# An antibody Fv at the helix and strand surface of a nuclease

The binder, an antibody Fv, covered a patch of a nuclease from a Gammaproteobacteria bacterium where helices met a strand and a loop, mixing hydrophobic and charged side chains. All structures were computed, and each swap's effect was inferred from those predictions rather than measured.

Target sequence: MLAKSIYKIEAVKNIYSGDDLILLLDLGHDGLYRLTRCRLVGVDAPSTFNNDNEEAINLKNFVSKALNSSSDAYVEVSSYLNNSWLVTLYTKDKETQAYISLNQVLINNGYVFNKRPR

Starting binder: VH: QVQLVQSGGEVKKPGASVKVSCKASGYDILFYYLSWVRQAPGQGLEWMGWIYPGLRKTNYEQKFQGRVTMTTDTSTGTAYMELRSLTSDDTAVYYCARSLYGANPGGDIGGMDVWGQGTTVTVSS VL: DIQLTQSPDSLAVSLGERATINCKSSQSLYDSTFGKDALAWYQQKPGQPPKLLIYWASTRYSGVPDRFSGSGSGTDFTLTISSLQAEDVAVYYCQQDLSNPWTFGGGTKVDIK

Modelled complex:
């Protein structure tokens, strides 16, 4: 997998938090898919552990809705780690047909490791 | 097809509040910034702030901090801007405008591409 | 805060001639992540909301005539109308969305000479 790093998202299997997901990725060979734990590079999402963090749950739901509303979604892999892939998640806006980095949307809205005002 | 339709003009007295609505149609408001921009008679454009409804985030220009509240009703696709403690300096046309990306744009399309028709707010004694 | 200064405040140009509007930013508008300048241009006619013309300093918005072009980088930007038409009489604004608060230039009124 060294040469290329862009994969279509075939299905969303689980979303643990705004930056931690399990995705079924299309490897580009008909019928060849990979169930992959993905972490959003550059994004620091609050934990949904114990289900008592409303902001964390809202962010998780936003990511889920963005993926479900997109006509086309894919990942670009930055790092292939043992337990997860570090990815940039792209969705396609239905109206404008523009591809959107969901990572950048979250970063622009303050979900970063170094939370400076924008 | 995509449009923003604002509530009608209002006349207010100093000290009152105004709440302007902006109904979106033809797109999903959760995925766009919505800015409020005002224009006093004969003056330029003044950005008041934005709301990102999908993440429940707002950013207000410092001049309006404490006086403005921007909200959305996602079930109806309607945004609201409430401005409190009005003075004659708040007499202006108030616009809502969407953009796909905000500060540090992350995509191919920038700028405020769809604007509401404007709402005239007149503050007089 | 990033301040945008437009020049001139007003300008009169003969029909069919070139109109040039400048916008100067107090700080660079270059977004190193995207490799573009976060500067937009709007046209506003009396009684109407602004209309987007240019974004990313030089990208024409859909449906905007070819006679409108944006150029410049960093702190110095230009909107050019290559052949002024009667319907181009308006006030033009530059705007940055690199950082909060978002800011507009003061506007440039374009008239026919």
């Amino acid at each position: 997998m060294l040469a290329k790093s862009i994969y279509k998202i075939e299905a969303v299997k689980n979303i643990y938090s705004g930056d931690d997901l399990i995705l079924l990725l299309d490897l580009g060979h008909d019928g060849l898919y990979r169930l992959t734990r993905c972490r959003l590079v550059g994004v620091d999402a609050p934990s949904t552990f114990n289900n008592d963090n409303e902001e964390a749950i809202n962010l998780k739901n936003f990511v889920s809705k963005a993926l479900n509303s997109s006509s086309d979604a894919y990942v670009e892999v930055s790092s292939y780690l043992n337990n997860s892939w570090l990815v940039t998640l792209y969705t396609k806006d239905k109206e404008t047909q523009a591809y959107i980095s969901l990572n950048q949307v979250l970063i622009n809205n303050g979900y970063v490791f170094n939370k400076r005002p924008r | 097809q995509v449009q923003l339709v604002q509530s009608g003009g209002e006349v207010k007295k100093p000290g009152a509040s105004v709440k302007v609505s902006c109904k979106a149609s033809g797109y999903d408001i959760l995925f766009y910034y919505l800015s409020w921009v005002r224009q006093a008679p004969g003056q330029g454009l003044e950005w008041m702030g934005w709301i990102y409804p999908g993440l429940r985030k707002t950013n207000y220009e410092q001049k309006f901090q404490g006086r403005v509240t921007m909200t959305t009703d996602t079930s109806t696709g309607t945004a609201y801007m409430e401005l409190r403690s009005l003075t004659s300096d708040d007499t202006a046309v108030y616009y809502c405008a969407r953009s796909l990306y905000g500060a540090n744009p992350g995509g191919d399309i920038g700028g405020m591409d769809v604007w509401g028709q404007g709402t005239t707010v007149t503050v007089s004694s | 805060d990033i301040q945008l200064t437009q020049s001139p405040d007003s300008l009169a140009v003969s029909l069919g001639e070139r109109a040039t509007i400048n916008c100067k930013s107090s700080q660079s508008l270059y977004d190193s992540t995207f490799g573009k300048d976060a500067l937009a241009w709007y046209q506003q006619k009396p009684g109407q909301p602004p209309k987007l013309l240019i974004y990313w300093a030089s990208t024409r918005y859909s449906g905007v005539p070819d006679r409108f072009s944006g150029s410049g980088s960093g702190t110095d930007f230009t909107l050019t109308i290559s052949s002024l038409q009667a319907e181009d009489v308006a006030v033009y604004y530059c705007q940055q969305d690199l950082s909060n608060p978002w800011t507009f230039g003061g506007g440039t009124k374009v008239d026919i000479k």

Numbering runs sequentially along each chain, and binder residues are marked heavy or light.

## Heavy CDR-H3 and CDR-H2

In round 1, heavy Arg98Pro was predicted to render the binder far less potent than the starting design. This CDR-H3 arginine had formed a salt bridge with target Glu95, and the variant could not be placed reliably. Proline removed the charge and may also have distorted the loop's base.

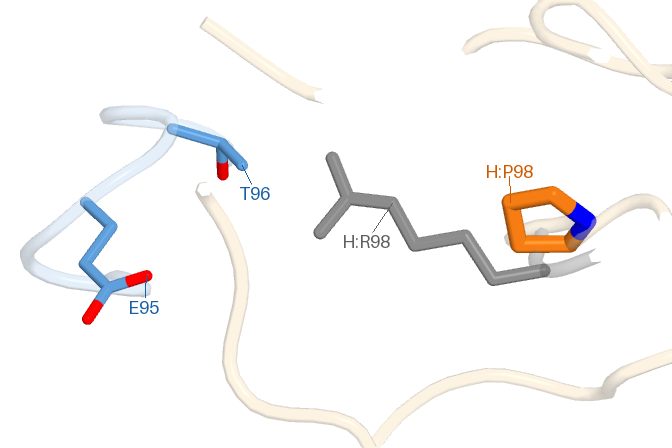
Heavy Arg98Pro near target Glu95 and Thr96, with the old side chain gray, the new one orange and target residues blue. These views use one predicted model apiece and draw its polar contacts as dashes; some don't hold up in repeat predictions, and the text doesn't count them.

In round 2, predicted binding by the heavy Leu55Trp + Arg98Gly variant trailed far behind that of the running best, still the starting design. Heavy Leu55, in CDR-H2, had nestled among target Phe62, Leu106, Asn109 and Tyr111. No dependable complex emerged, and either tryptophan's bulk or the missing arginine could have been responsible.

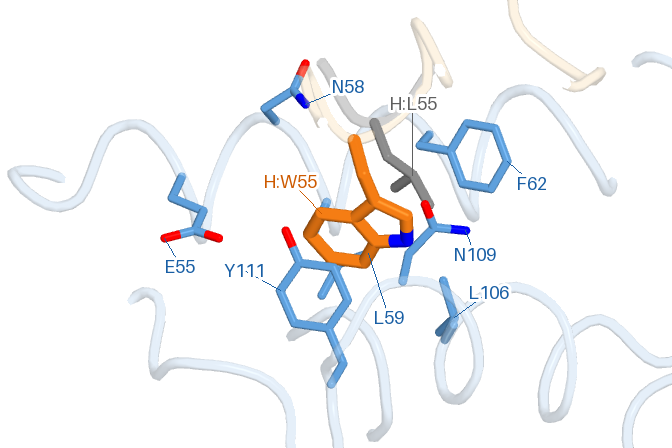
Heavy Leu55Trp, laid onto the earlier pose, near target Phe62, Leu106, Asn109 and Tyr111.

## Across the binding loops

Carrying heavy Leu30Glu + Gly106Ser in round 3, the binder was predicted to bind better and became the running best. In CDR-H1, the glutamate kept leucine's packing against target Lys65 and added a salt bridge, a plausible but unisolated source of the gain. Heavy position 106, in CDR-H3, had no lasting contact either way, while heavy Asn104 came to rest on target Tyr99.

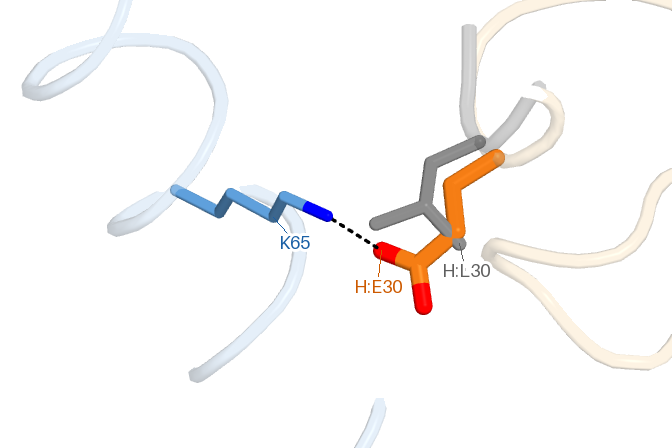
Heavy Leu30Glu beside target Lys65.

In round 4, heavy Tyr52Leu + Asn59Gln + Pro105Met was expected to render the binder far less potent, and its placement became uncertain. In CDR-H2, heavy Tyr52 had lain against target Phe62, Val105 and Asn109, whereas heavy Asn59 only grazed the target and heavy Pro105, in CDR-H3, had no regular partner. Losing the ring was the likeliest cause, though untested alone.

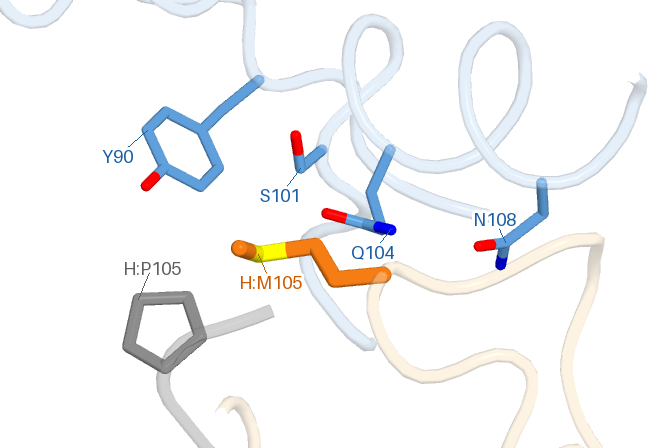
Heavy Pro105Met, laid onto the earlier pose, near target Tyr90, Ser101, Gln104 and Asn108.

In round 5, modelled binding by the heavy Ala103Asn + heavy Pro105Ser + light Phe34Ser variant surpassed that of the running best, and all three swaps were kept. Heavy position 103 went from brushing target Ile100 and Ser101 to brushing Asn108; the other two, including the CDR-L1 site, made no persistent contact. Heavy Tyr101 gained packing on target Ile100 and Val105 as heavy Asn104 left target Tyr99, suggesting that CDR-H3 had resettled.

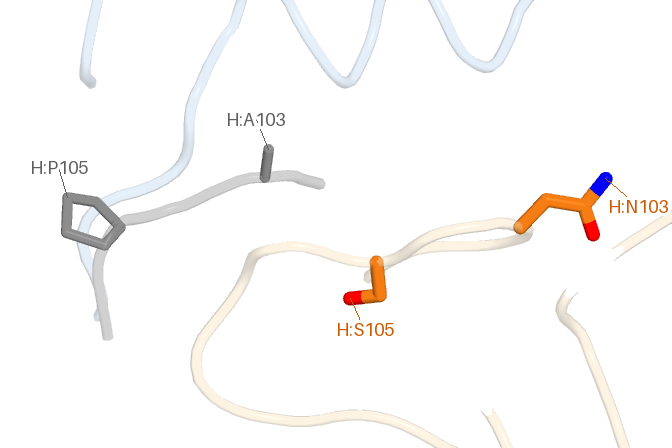
Heavy Ala103Asn and Pro105Ser, with the old binder laid onto the new pose and no target residue close enough to draw.

## Around the target's helices

Carrying heavy Phe31Tyr in round 6, the binder was predicted to bind far worse. The CDR-H1 ring still met target Phe62 and Ala66 but left Lys65, which also lost its salt bridge to heavy Asp28. Although heavy Arg56 gained one with target Glu54, the added hydroxyl apparently fitted poorly against the helix.

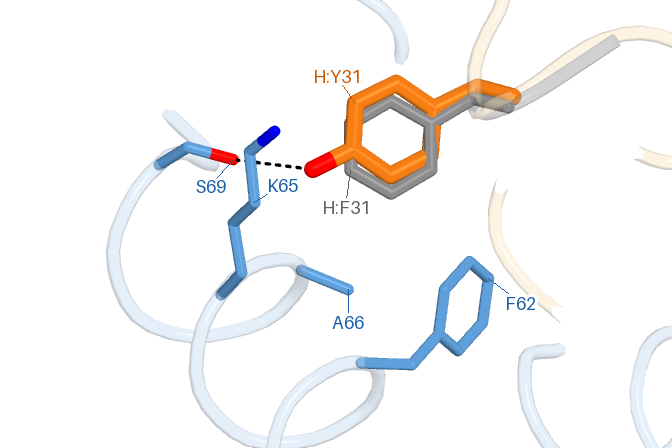
Heavy Phe31Tyr among target Phe62, Lys65, Ala66 and Ser69.

In round 7, heavy Ser106Gly was expected to render the binder more potent, and this return to glycine was kept. Serine had skimmed target Ser101 and Gln104, while glycine skimmed target Tyr99. Such faint contacts explained little, but the reversal pointed to heavy Glu30 as the useful swap in round 3.

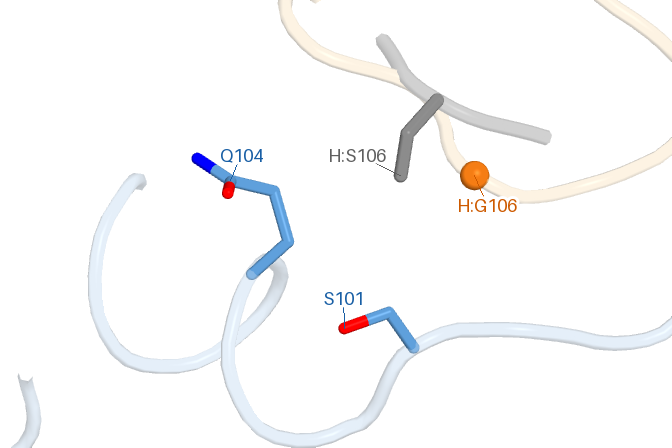
Heavy Ser106Gly near target Ser101 and Gln104.

In round 8, computed binding by the heavy Arg56Thr variant trailed that of the running best. The CDR-H2 arginine had paired with target Glu54 and hydrogen-bonded to Asn58; short, neutral threonine reached neither. Heavy Gly54 also lost its backbone hydrogen bond to target Asn58, and heavy Leu55 its packing on target Leu106, so the arginine may have anchored the loop.

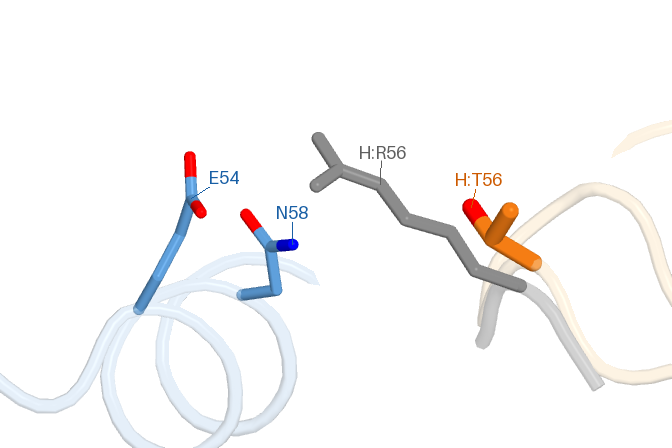
Heavy Arg56Thr near target Glu54 and Asn58.

Carrying heavy Glu30Tyr + Lys57Ile in round 9, the binder was predicted to bind far worse. Tyrosine traded the salt bridge to target Lys65 for packing on it and Phe62. In CDR-H2, isoleucine kept lysine's contact with target Asn109 but lost Tyr111 and the salt bridge to Glu55. The binder shifted, shedding contacts with target Asp93, Glu95 and Ile100, perhaps because both charge pairs had held it in register.

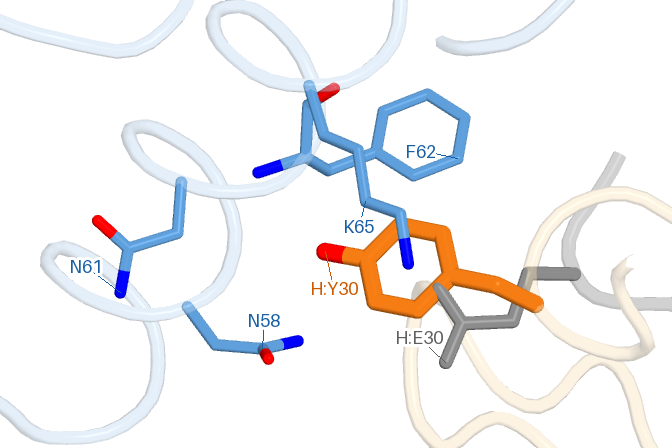
Heavy Glu30Tyr near target Asn58, Asn61, Phe62 and Lys65.

In round 10, heavy Glu30Met was expected to render the binder less potent. Methionine lay against target Phe62 and Lys65 without a salt bridge, and heavy Tyr32 lost packing on target Asp93 and a hydrogen bond to Glu95. Considering leucine, tyrosine and methionine together, this position seemed to value negative charge over hydrophobic contact.

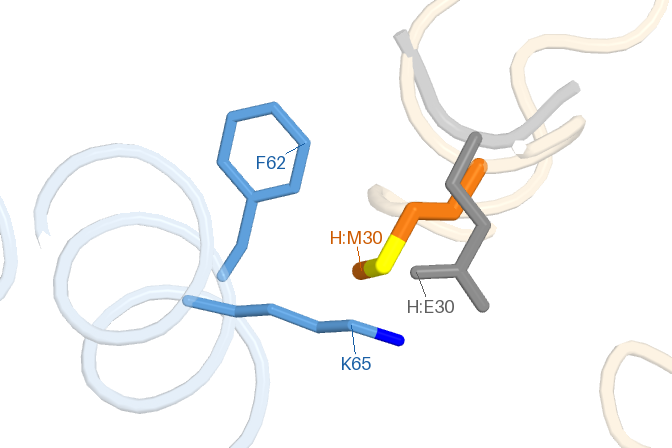
Heavy Glu30Met beside target Phe62 and Lys65.

## The target's strand and the neighboring helix face

In round 11, predicted binding by the heavy Tyr101His variant surpassed that of the running best, which it replaced. The smaller CDR-H3 ring stayed on target Ile100 but gave up Val105 and a hydrogen bond to the Ser101 backbone. These contacts did not explain the gain.

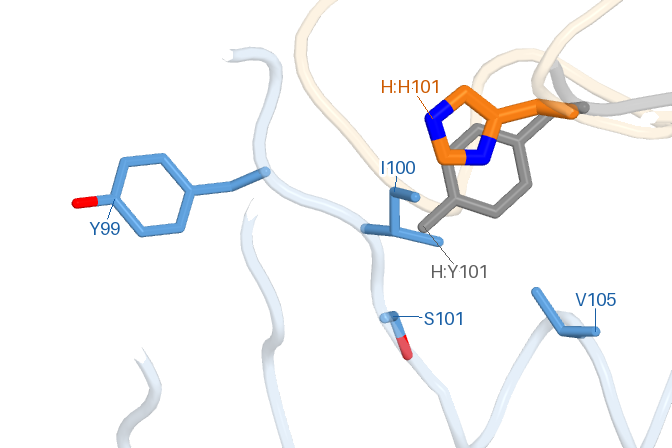
Heavy Tyr101His near target Tyr99, Ile100, Ser101 and Val105.

Carrying heavy Gly54Ile + Leu55Phe in round 12, the binder was predicted to bind far worse and found no trustworthy position. The glycine's backbone had hydrogen-bonded to target Asn58, and the leucine had sat among target Leu59, Phe62, Leu106, Asn109 and Tyr111. Either larger side chain could have crowded this part of CDR-H2.

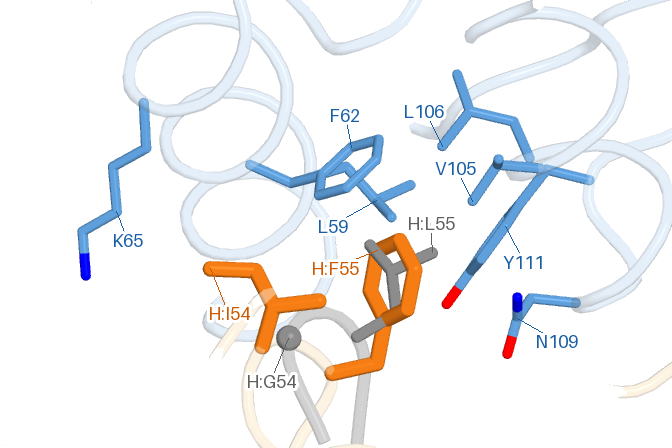
Heavy Gly54Ile and Leu55Phe near target Leu59, Phe62, Leu106, Asn109 and Tyr111.

## Heavy CDR-H1 and CDR-H2

In round 13, heavy Tyr32Thr + Tyr52Leu was expected to render the binder far less potent. Threonine lost the CDR-H1 tyrosine's hydrogen bonds to target Asp93 and Glu95, while leucine left target Phe62 and only grazed Val105 and Asn109. Both probably lacked reach, and other new contacts, including a salt bridge from heavy Arg98 to target Asp93, did not compensate.

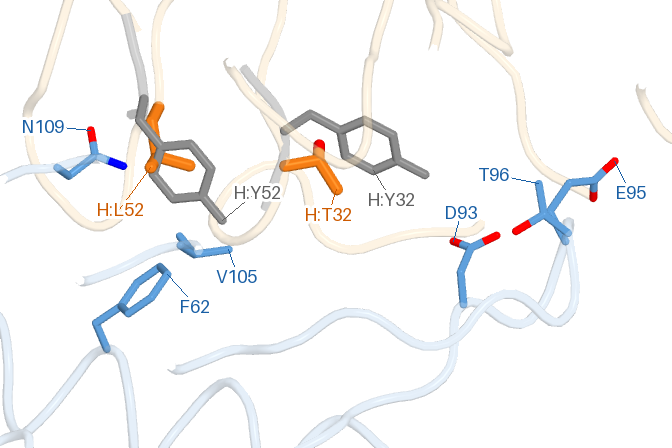
Heavy Tyr32Thr and Tyr52Leu near target Phe62, Asp93, Glu95, Val105 and Asn109.

In round 14, modelled binding by the heavy Tyr33Asn variant trailed that of the running best. Asparagine, though polar, was apparently too short to keep this CDR-H1 tyrosine's hydrogen bond to target Asn109. Packing elsewhere on target Leu59, Asp93 and Glu95 also diminished.

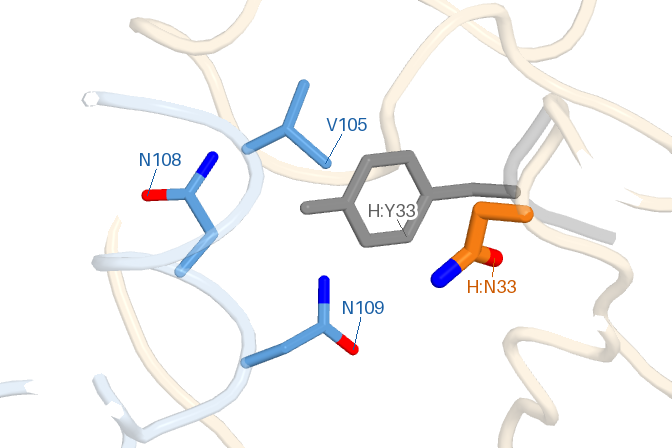
Heavy Tyr33Asn near target Val105, Asn108 and Asn109.

Carrying heavy Tyr32Phe + Tyr33Asp + Ser105Arg in round 15, the binder was predicted to bind worse. Phenylalanine rested on target Asp93 and Thr96 but lacked the hydrogen-bonding hydroxyl, and short aspartate missed target Asn109. Arginine exchanged serine's packing on target Gln104 for a salt bridge to Glu76, seemingly too little to offset these losses and others along CDR-H3.

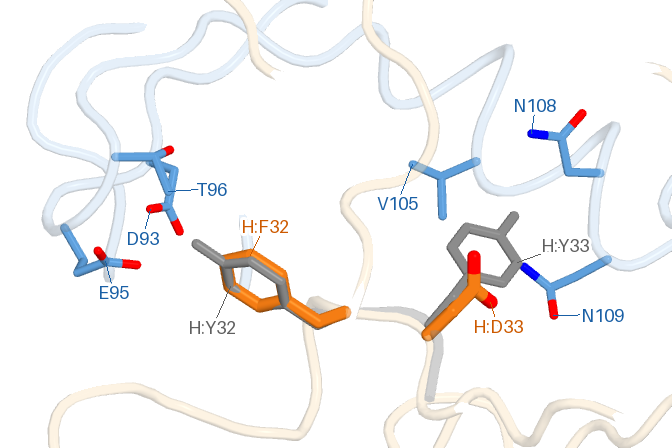
Heavy Tyr32Phe and Tyr33Asp near target Asp93, Glu95, Thr96 and Asn109.

In round 16, heavy Leu55Gly was expected to render the binder far less potent. Glycine gave up the whole site around target Phe62, Leu106 and Tyr111, merely brushing target Leu24 in a different binding arrangement. The leucine therefore appeared to be a hydrophobic anchor.

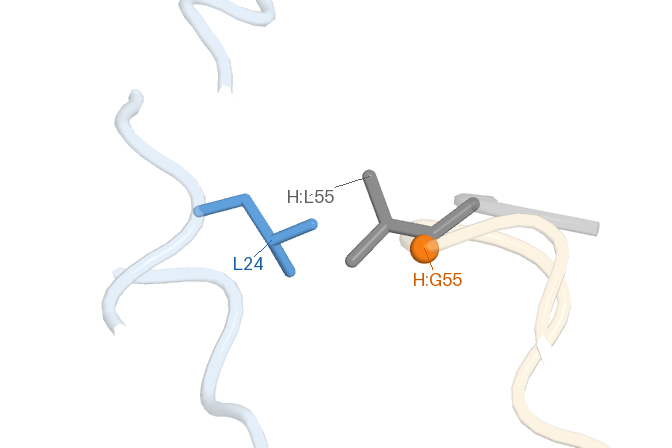
Heavy Leu55Gly near target Leu24, with the old binder laid onto the new pose.

## What the surface asked of a binder

The best design came from round 11 and carried heavy Leu30Glu + Tyr101His + Ala103Asn + Pro105Ser with light Phe34Ser. It was predicted to bind far better than the start, through a confidently modelled interface made by the heavy chain.

Final binder: VH: QVQLVQSGGEVKKPGASVKVSCKASGYDIEFYYLSWVRQAPGQGLEWMGWIYPGLRKTNYEQKFQGRVTMTTDTSTGTAYMELRSLTSDDTAVYYCARSLHGNNSGGDIGGMDVWGQGTTVTVSS VL: DIQLTQSPDSLAVSLGERATINCKSSQSLYDSTSGKDALAWYQQKPGQPPKLLIYWASTRYSGVPDRFSGSGSGTDFTLTISSLQAEDVAVYYCQQDLSNPWTFGGGTKVDIK

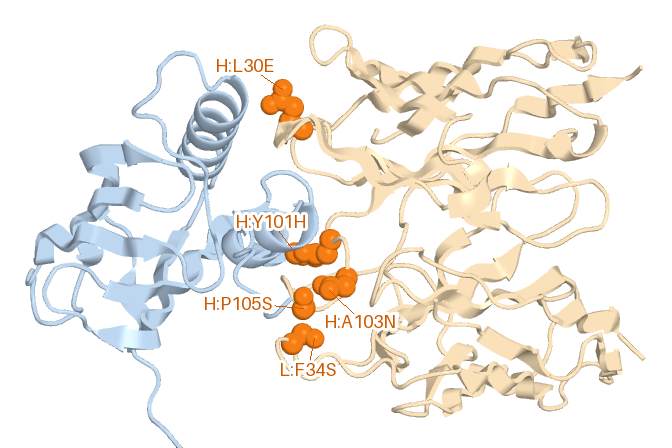
The whole final complex, with the target pale blue, the binder pale orange and side chains that differ from the start as orange spheres.

The predictions favored a hydrophobic center around target Phe62, met by heavy Leu55, Phe31 and probably Tyr52. Around it they favored complementary charges: heavy Glu30 for target Lys65, heavy Arg56 for target Glu54 and, less cleanly shown, heavy Arg98 for target Glu95 and heavy Lys57 for target Glu55. Long hydrogen-bonding side chains suited heavy position 33, facing target Asn109, and probably 32, facing target Asp93 and Glu95.

Gains came at heavy position 30 and in CDR-H3, where histidine at 101 and glycine at 106 were preferred. The predictions argued against removing the charge pairs, shortening the CDR-H1 and CDR-H2 tyrosines, adding a hydroxyl at heavy position 31, emptying the heavy Leu55 site or, more tentatively, adding bulk there.